The target is an anti-sigma factor antagonist from Aneurinibacillus.

Target sequence: MISKDKGDNVMINYNVDNNQIIFTFKEDINFETVRQIETKVREMAIPQQPKEIVIDLKQVRFIDSTGVGFLISWIHPLISDYQIRVINSSLPVKNILQICKLDTLVDIA

Starting minibinder sequence: MTEEERRRVRKNALYVRLLRENRDEIFGKLERAIARAAAEGDEDAERRYRATYDGHKYLLELYERAVQ

Predicted complex (target, then binder):
Amino acid sequence: MISKDKGDNVMINYNVDNNQIIFTFKEDINFETVRQIETKVREMAIPQQPKEIVIDLKQVRFIDSTGVGFLISWIHPLISDYQIRVINSSLPVKNILQICKLDTLVDIA
Amino acid sequence: MTEEERRRVRKNALYVRLLRENRDEIFGKLERAIARAAAEGDEDAERRYRATYDGHKYLLELYERAVQ
């Protein structure tokens, strides 16, 4: 018996909307979730156009040091080819990201 | 050091370099954020900043052991 296809745990998706590629994180970005997020982003073929990437953190209430390390390591190779900004971060998440210098790489709204 | 710890060091090498290059600034800002949250009685903020501080410190310690 082929086991039932359990829907992928969708932790991150992207859409192309007008002139933006929008990545939406669906879960907190932490020690428990980063491995699956890494697997998903590694499989993604990010389109070469458009050149604006938006990272939507509306559904992220918490990020730990593992999550910060992932975000920076994933984003850093992209900044030469894309303009990147982060939107909808909560104030606690935004403060941590700014302390950890993500705001030197990308615009955090 | 476990296999999961080794994997984490390898996958975070870029961020560890950023932490090392900016250690005093990042940890100093975290220390001040912890102190401010404690003075304001904001237990959730204090907990978040302490967890970030401790997690970054642990990641640096893992990296230093791995590059020996």
């Amino acid at each position: 018996m082929i086991s039932k296809d359990k829907g992928d745990n969708v932790m991150i998706n992207y859409n192309v909307d007008n002139n933006q590629i929008i990545f939406t994180f669906k879960e907190d970005i932490n020690f428990e979730t980063v491995r699956q997020i890494e697997t998903k982003v590694r499989e993604m073929a990010i389109p070469q156009q458009p050149k604006e990437i938006v990272i939507d953190l509306k559904q992220v209430r918490f990020i730990d040091s593992t999550g910060v390390g992932f975000l920076i390591s994933w984003i850093h190779p992209l900044i030469s080819d894309y303009q990147i900004r982060v939107i909808n971060s909560s104030l606690p998440v935004k403060n941590i990201l700014q302390i950890c210098k993500l705001d030197t790489l990308v615009d955090i709204a | 050091m476990t296999e999961e710890e080794r994997r984490r060091v390898r996958k975070n090498a870029l961020y560890v370099r950023l932490l090392r290059e900016n250690r005093d600034e990042i940890f100093g800002k975290l220390e001040r954020a912890i102190a401010r949250a404690a003075a304001e009685g904001d237990e959730d903020a204090e907990r978040r900043y302490r967890a970030t501080y401790d997690g970054h410190k642990y990641l640096l310690e893992l990296y230093e052991r791995a590059v020996q």

All structures and outcomes here come from computation, not from laboratory measurement.

How does R8L + Y15R compare with the starting design, the initial reference? It ranks lower and is set aside. In the binder's first helix, Tyr15 lies against the target's Val68, Gly69, Ile72 and Cys100, while Arg8 only grazes Thr66. The mutant cannot be placed reliably on the target. A charge on that nonpolar patch is a plausible cause, but the two substitutions are not separated.

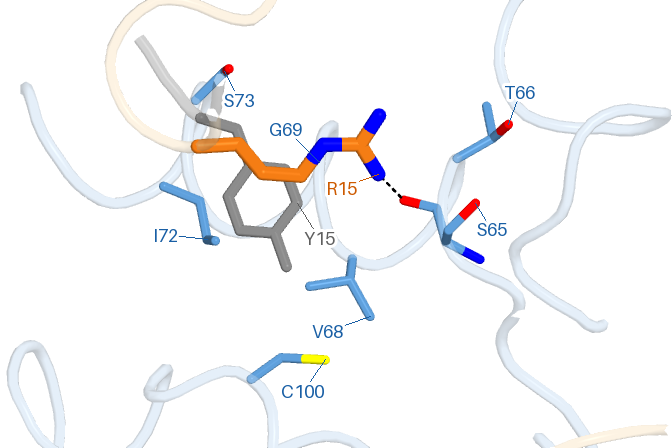
Y15R near target Val68, Gly69, Ile72 and Cys100, with the old side chain gray, the new one orange and target residues blue. These views use one predicted model apiece and draw its polar contacts as dashes; some don't hold up in repeat predictions, and the text doesn't count them.

What does R48Q do in the binder's second helix? Predicted affinity is much higher, and this mutant becomes the reference. Like the arginine, Gln48 rests on target Phe62, but it adds a hydrogen bond to the backbone of target Arg61. Binder Ala45 and Tyr49 also gain contact with target Pro92. A shorter, uncharged side chain probably lets this helix seat better.

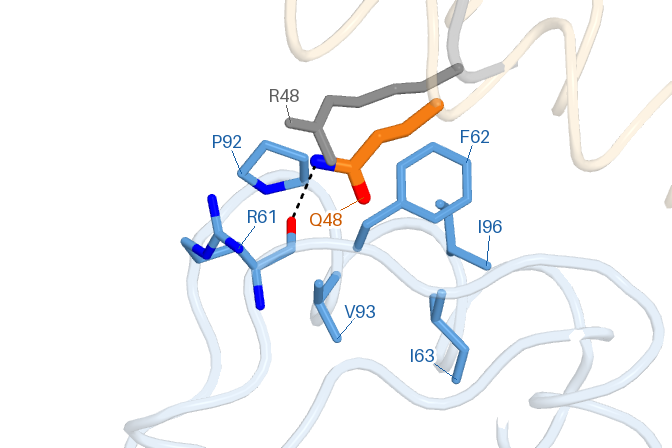
R48Q beside target Arg61, Phe62, Ile63 and Pro92.

Where does E25R + L30M rank? Far lower, so the reference stands. Binder Glu25 forms a salt bridge with target Lys101, whereas Arg25 puts a positive charge beside that lysine. Binder position 30 touches target Ile99 as either leucine or methionine. Repulsion is the likelier explanation, though L30M may contribute, and new hydrogen bonds from binder Asn22 and Thr52 do not compensate.

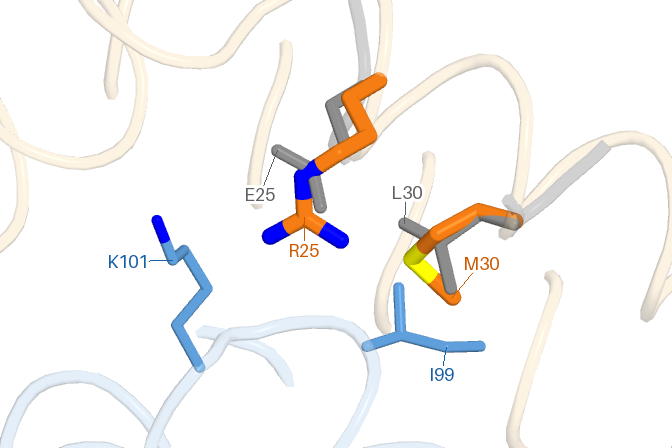
E25R + L30M with target Ile99 and Lys101.

What follows from I26F in the first helix? It is predicted to be strongly deleterious and is dropped. Binder Ile26 contacts target Lys101, while Phe26 meets Cys100 instead. On the other helix, binder Gln48 loses its hydrogen bond to target Arg61, which suggests that accommodating the ring shifts the binder's fit.

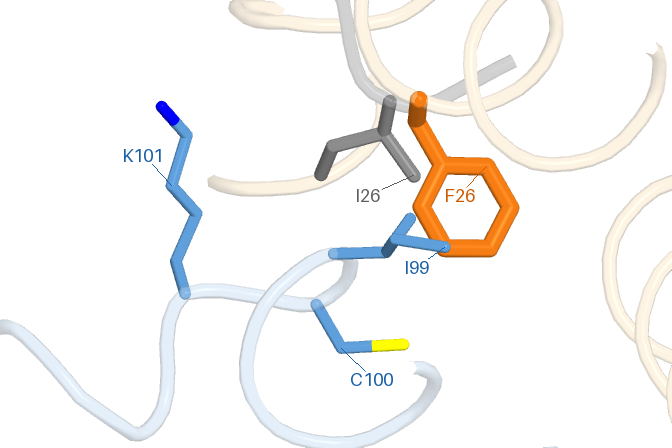
I26F with target Ile99, Cys100 and Lys101.

How does E25W fare? It ranks far below the reference, which keeps Glu25. The tryptophan lies against target Ile99 and Lys101 but cannot form the glutamate's salt bridge to the lysine. This single substitution suggests that a complementary charge is worth more here than added nonpolar surface.

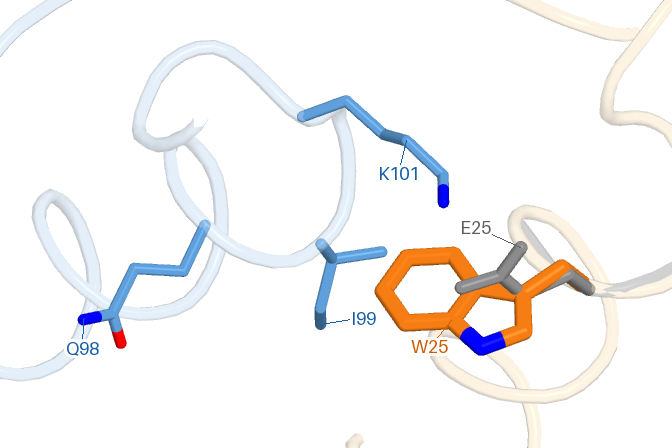
E25W near target Gln98, Ile99 and Lys101.

What is the effect of Y15R + Y49I? Predicted affinity is much lower, and both tyrosines stay. In the reference, binder Tyr15 covers target Val68, Gly69 and Ile72, while binder Tyr49 contacts Pro92, Asn95 and Ile96 and hydrogen-bonds to Asn95. The mutant has no dependable bound arrangement. Both mutants containing Arg15 share that problem, casting suspicion on the arginine without isolating it.

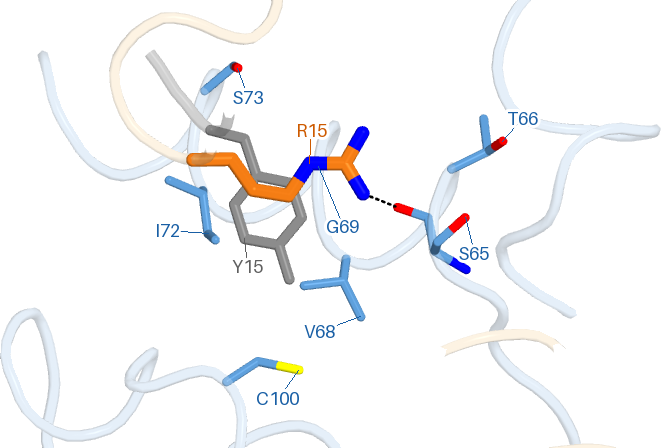
Y15R facing target Val68, Gly69 and Ile72.

How does T52V rank? Higher, making it the new reference. Binder Thr52 only brushes the target, whereas Val52 sits against target Asp64 and Ile96. Exchanging a hydroxyl for a methyl preserves the branched shape and probably suits the nonpolar Ile96 better. Binder Gln48 also gains contact with Ile96 and a hydrogen bond to the backbone of target Ile63, and binder His56 gains a backbone hydrogen bond with target Ser65.

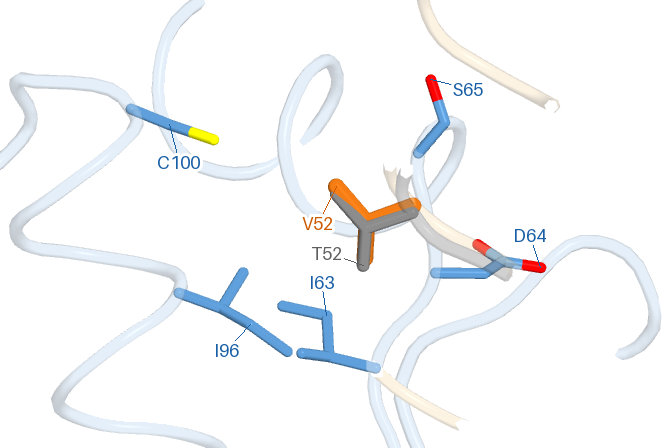
T52V among target Ile63, Asp64, Ser65 and Ile96.

What happens with Q48Y? The mutant ranks far lower, so Gln48 remains. The glutamine hydrogen-bonds to the backbones of target Arg61 and Ile63. Tyrosine keeps only the Ile63 bond, while still touching Phe62 and Ile96 and reaching Pro92. Meanwhile binder Ala45, Tyr49 and Val52 lose their packing with target Pro92, Asn95 and Asp64, respectively. The bulky ring seems to make its contacts at its neighbors' expense.

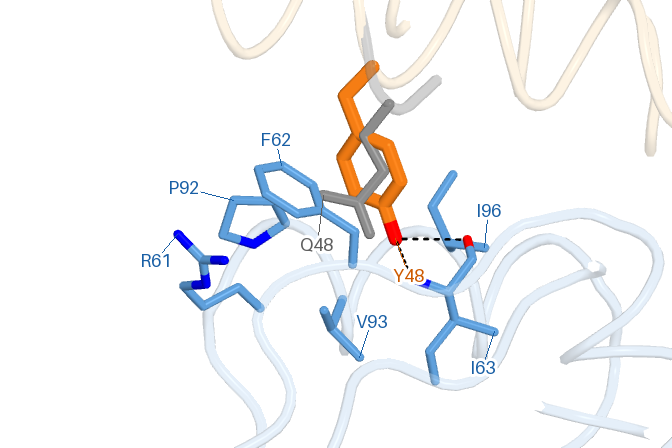
Q48Y with target Arg61, Phe62, Ile63, Pro92 and Ile96.

What is predicted for R8N + K29V? The pair is predicted to be strongly deleterious and is not kept. In this reference binder Arg8 hydrogen-bonds to target Thr66, but the shorter Asn8 finds no lasting partner. Binder Val29 touches target Ile99, as Lys29 does. Farther away, binder His56 loses its hydrogen bonds with target Ser65, and binder Tyr49 leaves Pro92. The disturbance reaches both helices and cannot be assigned to either substitution.

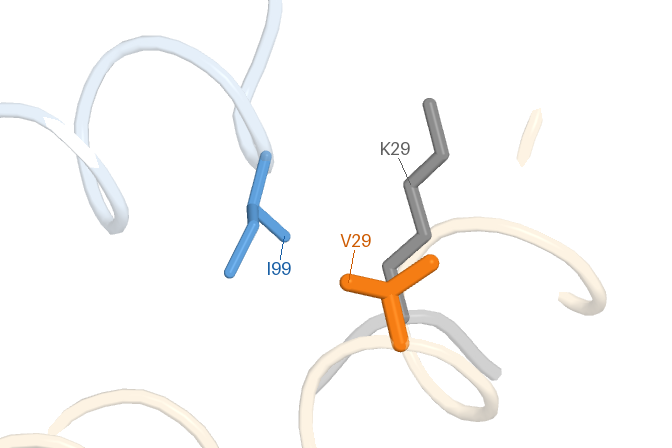
K29V next to target Ile99.

Does R32E change the ranking? It is predicted to be neutral, and the reference is unchanged. Neither arginine nor glutamate at binder position 32 engages the target consistently, which probably explains why reversing the charge is tolerated. An added contact between binder Ile26 and target Cys100 brings no evident benefit.

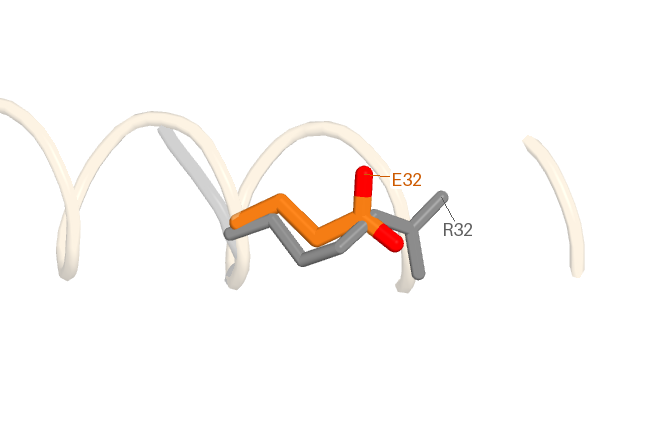
R32E, with no target residue close enough to draw.

Where does Q48V + Y49F place? Far below the reference, so neither substitution is carried forward. Binder Val48 still touches target Phe62 and Ile96, and Phe49 still meets target Pro92, Asn95 and Ile96. What disappears is hydrogen bonding, from Gln48 to the target backbone and from Tyr49 to Asn95. Those losses, or valine's shorter reach, could explain the drop, but each substitution's share is unknown.

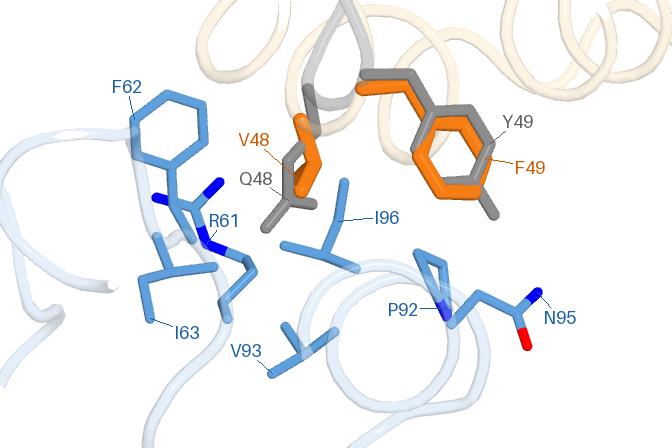
Q48V + Y49F with target Arg61, Phe62, Ile63, Asn95 and Ile96.

How does R8Y + Y15L compare? Predicted affinity is much higher, and both substitutions enter the reference. Binder Tyr8 hydrogen-bonds to target Thr66, as Arg8 does. Leu15 retains the tyrosine's contacts with target Gly69 and Ile72 but gives up Val68. Binder Lys11 gains a backbone hydrogen bond with target Ser73, while binder Leu14 and Arg47 reach target Ile72 and Phe62, respectively. A smaller nonpolar residue over Gly69 may let the helices settle together, although the gain belongs to the pair.

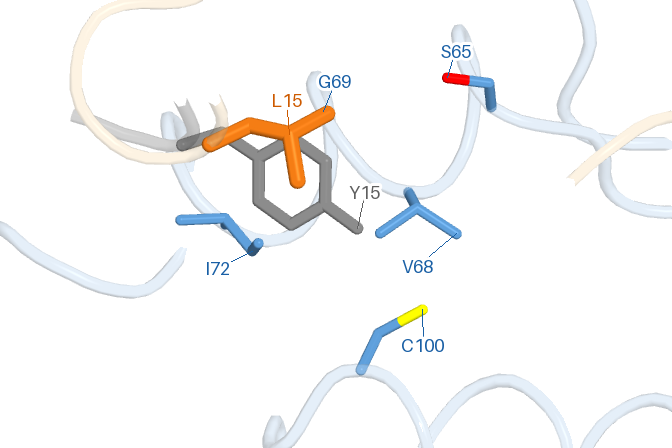
Y15L opposite target Val68, Gly69 and Ile72.

What does N12Y do in the first helix? It ranks about level with the reference and is not adopted. Binder Asn12 skims target Gly69 and Phe70, while Tyr12 lies against both and against Thr66. The backbone hydrogen bond between binder Lys11 and target Ser73 is lost, perhaps offsetting the extra packing.

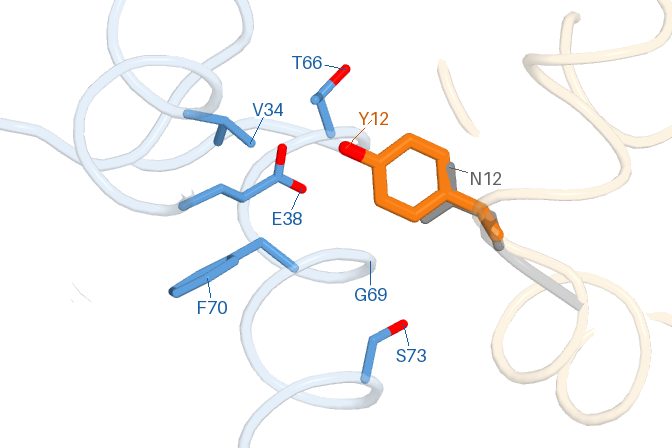
N12Y near target Thr66, Gly69, Phe70 and Ser73.

How does E4L affect predicted affinity? It stays about the same, and Glu4 is retained. The binder's glutamate forms a salt bridge with target Arg35, whereas leucine makes no persistent contact. This charge pair near the binder's N-terminus appears to matter less than the one at Glu25, possibly because water competes for it.

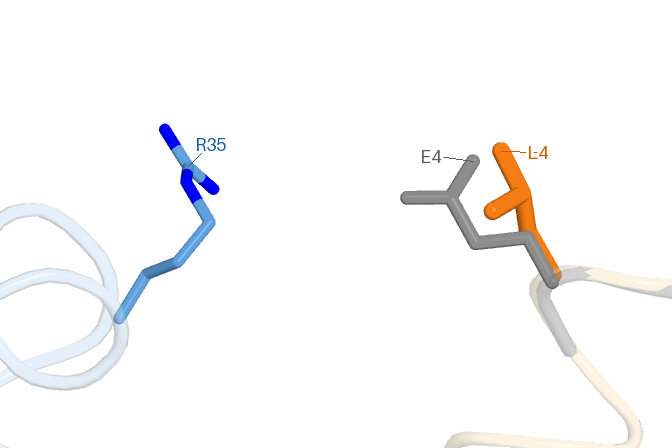
E4L with target Arg35.

What comes of Q48M + H56M? The pair is predicted to be neutral, leaving the reference as it is. Binder Met48 gives up the glutamine's hydrogen bonds but packs against target Ile63 and Val93 as well as Phe62 and Ile96. Binder Met56 keeps the histidine's contacts with target Val68 and Cys100 and loses those with Ser65. Flexible nonpolar packing may stand in for the polar bonds, though one substitution could be masking the other.

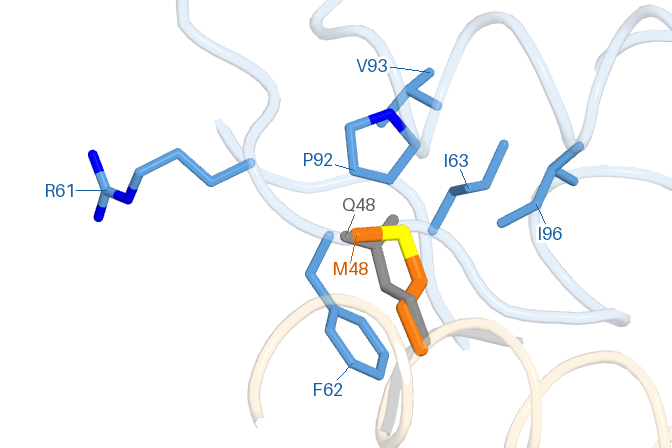
Q48M among target Phe62, Ile63, Val93 and Ile96.

Where does L14D rank? Roughly even with the reference, which keeps Leu14. The binder's leucine rests on target Ile72 and His76, while aspartate makes only glancing contact with them and with Ser73. Losing that packing costs little, suggesting a position at the rim of the interface where a charge can stay in water.

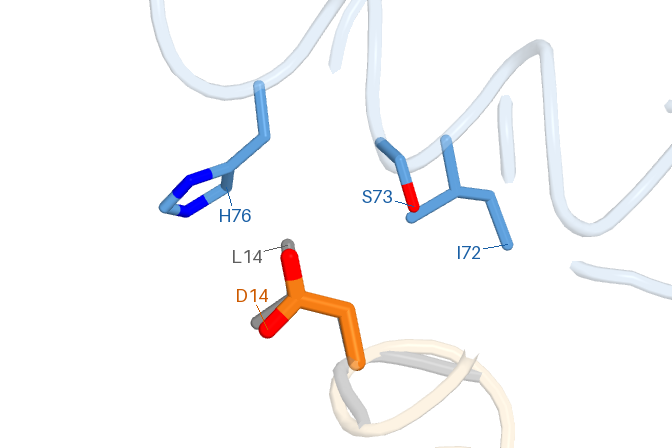
L14D beside target Ile72, Ser73 and His76.

What is the outcome of R36E? Predicted affinity is essentially unchanged, and the substitution is left out. Binder position 36 has no stable target partner with either charge. Binder Arg47 loses its contact with target Phe62, which therefore looks dispensable.

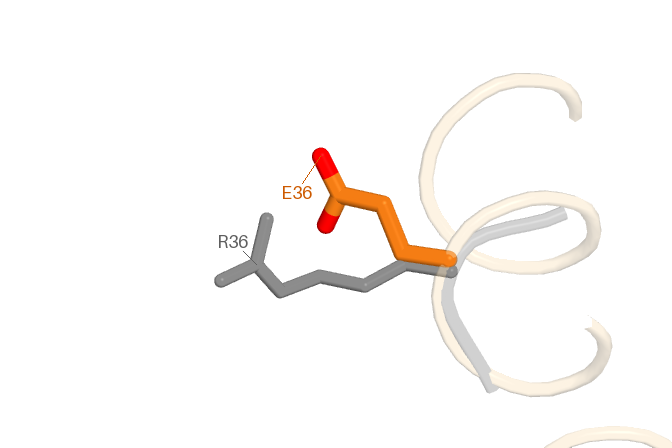
R36E, with no target residue within drawing distance.

How does L18K fare? It is predicted to be neutral, so Leu18 stays. The binder's leucine contacts target Cys100 and Lys101, and the lysine contacts target Ile72 and Lys101. Its long hydrocarbon stem may supply similar packing while holding the charged tip away from the target's lysine.

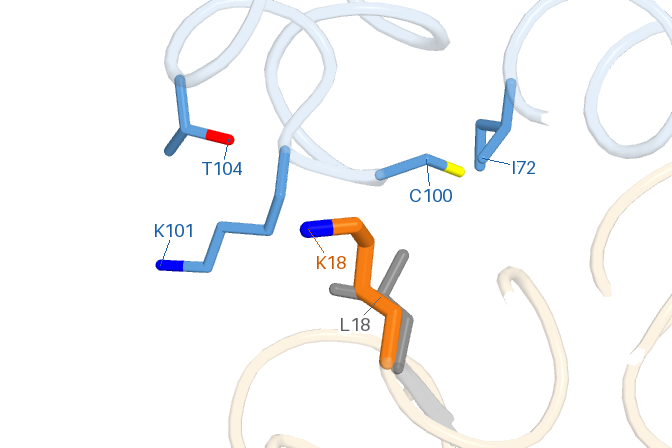
L18K with target Ile72, Cys100 and Lys101.

What does N22A + A51V do? It ranks about the same and does not replace the reference. Shortening binder Asn22 nearly removes its contact with target Lys101, while binder Val51 adds target Asp64 to the alanine's contact with Phe62. Binder Gln48 loses its bond to target Ile63 and its contact with Ile96, and binder Arg47 leaves Phe62. These effects may be small or may cancel.

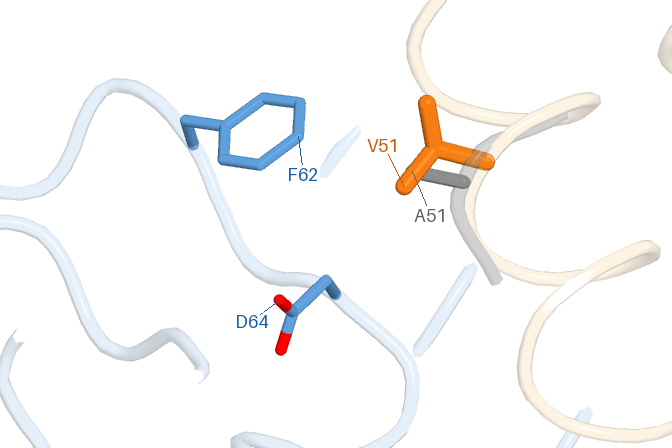
A51V next to target Phe62 and Asp64.

The best design overall carries R8Y + Y15L + R48Q + T52V. It ranks far higher than the start, and its interface is predicted with confidence.

Final sequence: MTEEERRYVRKNALLVRLLRENRDEIFGKLERAIARAAAEGDEDAERQYRAVYDGHKYLLELYERAVQ

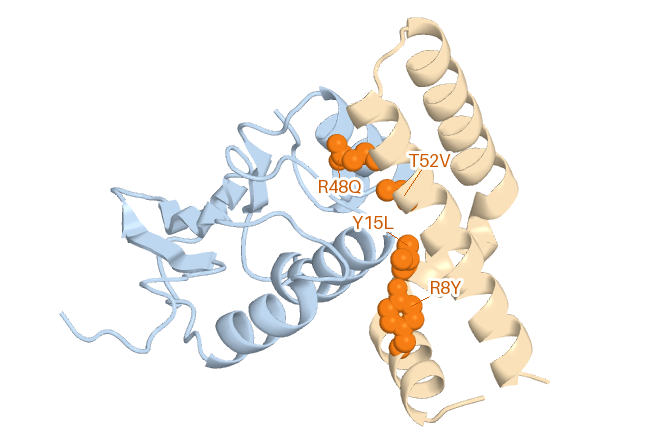
The final complex, with the target pale blue, the binder pale orange and the side chains of R8Y + Y15L + R48Q + T52V as orange spheres.

What does this target want from a binder? On the binder's second helix, the predictions favor an uncharged, flexible, medium-length residue at position 48: glutamine bonds to the backbone of target Arg61 and Ile63, and methionine is tolerated alongside H56M. They prefer valine to threonine at 52, against target Ile96, and the leading designs keep Tyr49 on target Pro92 and Asn95. On the first helix, they favor Leu15 over target Gly69 and Ile72 together with Tyr8 at Thr66, plus a negative charge at 25 facing target Lys101.

Binder positions 4, 12, 14, 18, 32 and 36 tolerate the substitutions tried. The predictions disfavor arginine or tyrosine at 48, phenylalanine at 26 and loss of Glu25. They also disfavor R8N + K29V, Q48V + Y49F and both pairs containing Arg15, although individual effects there remain unresolved.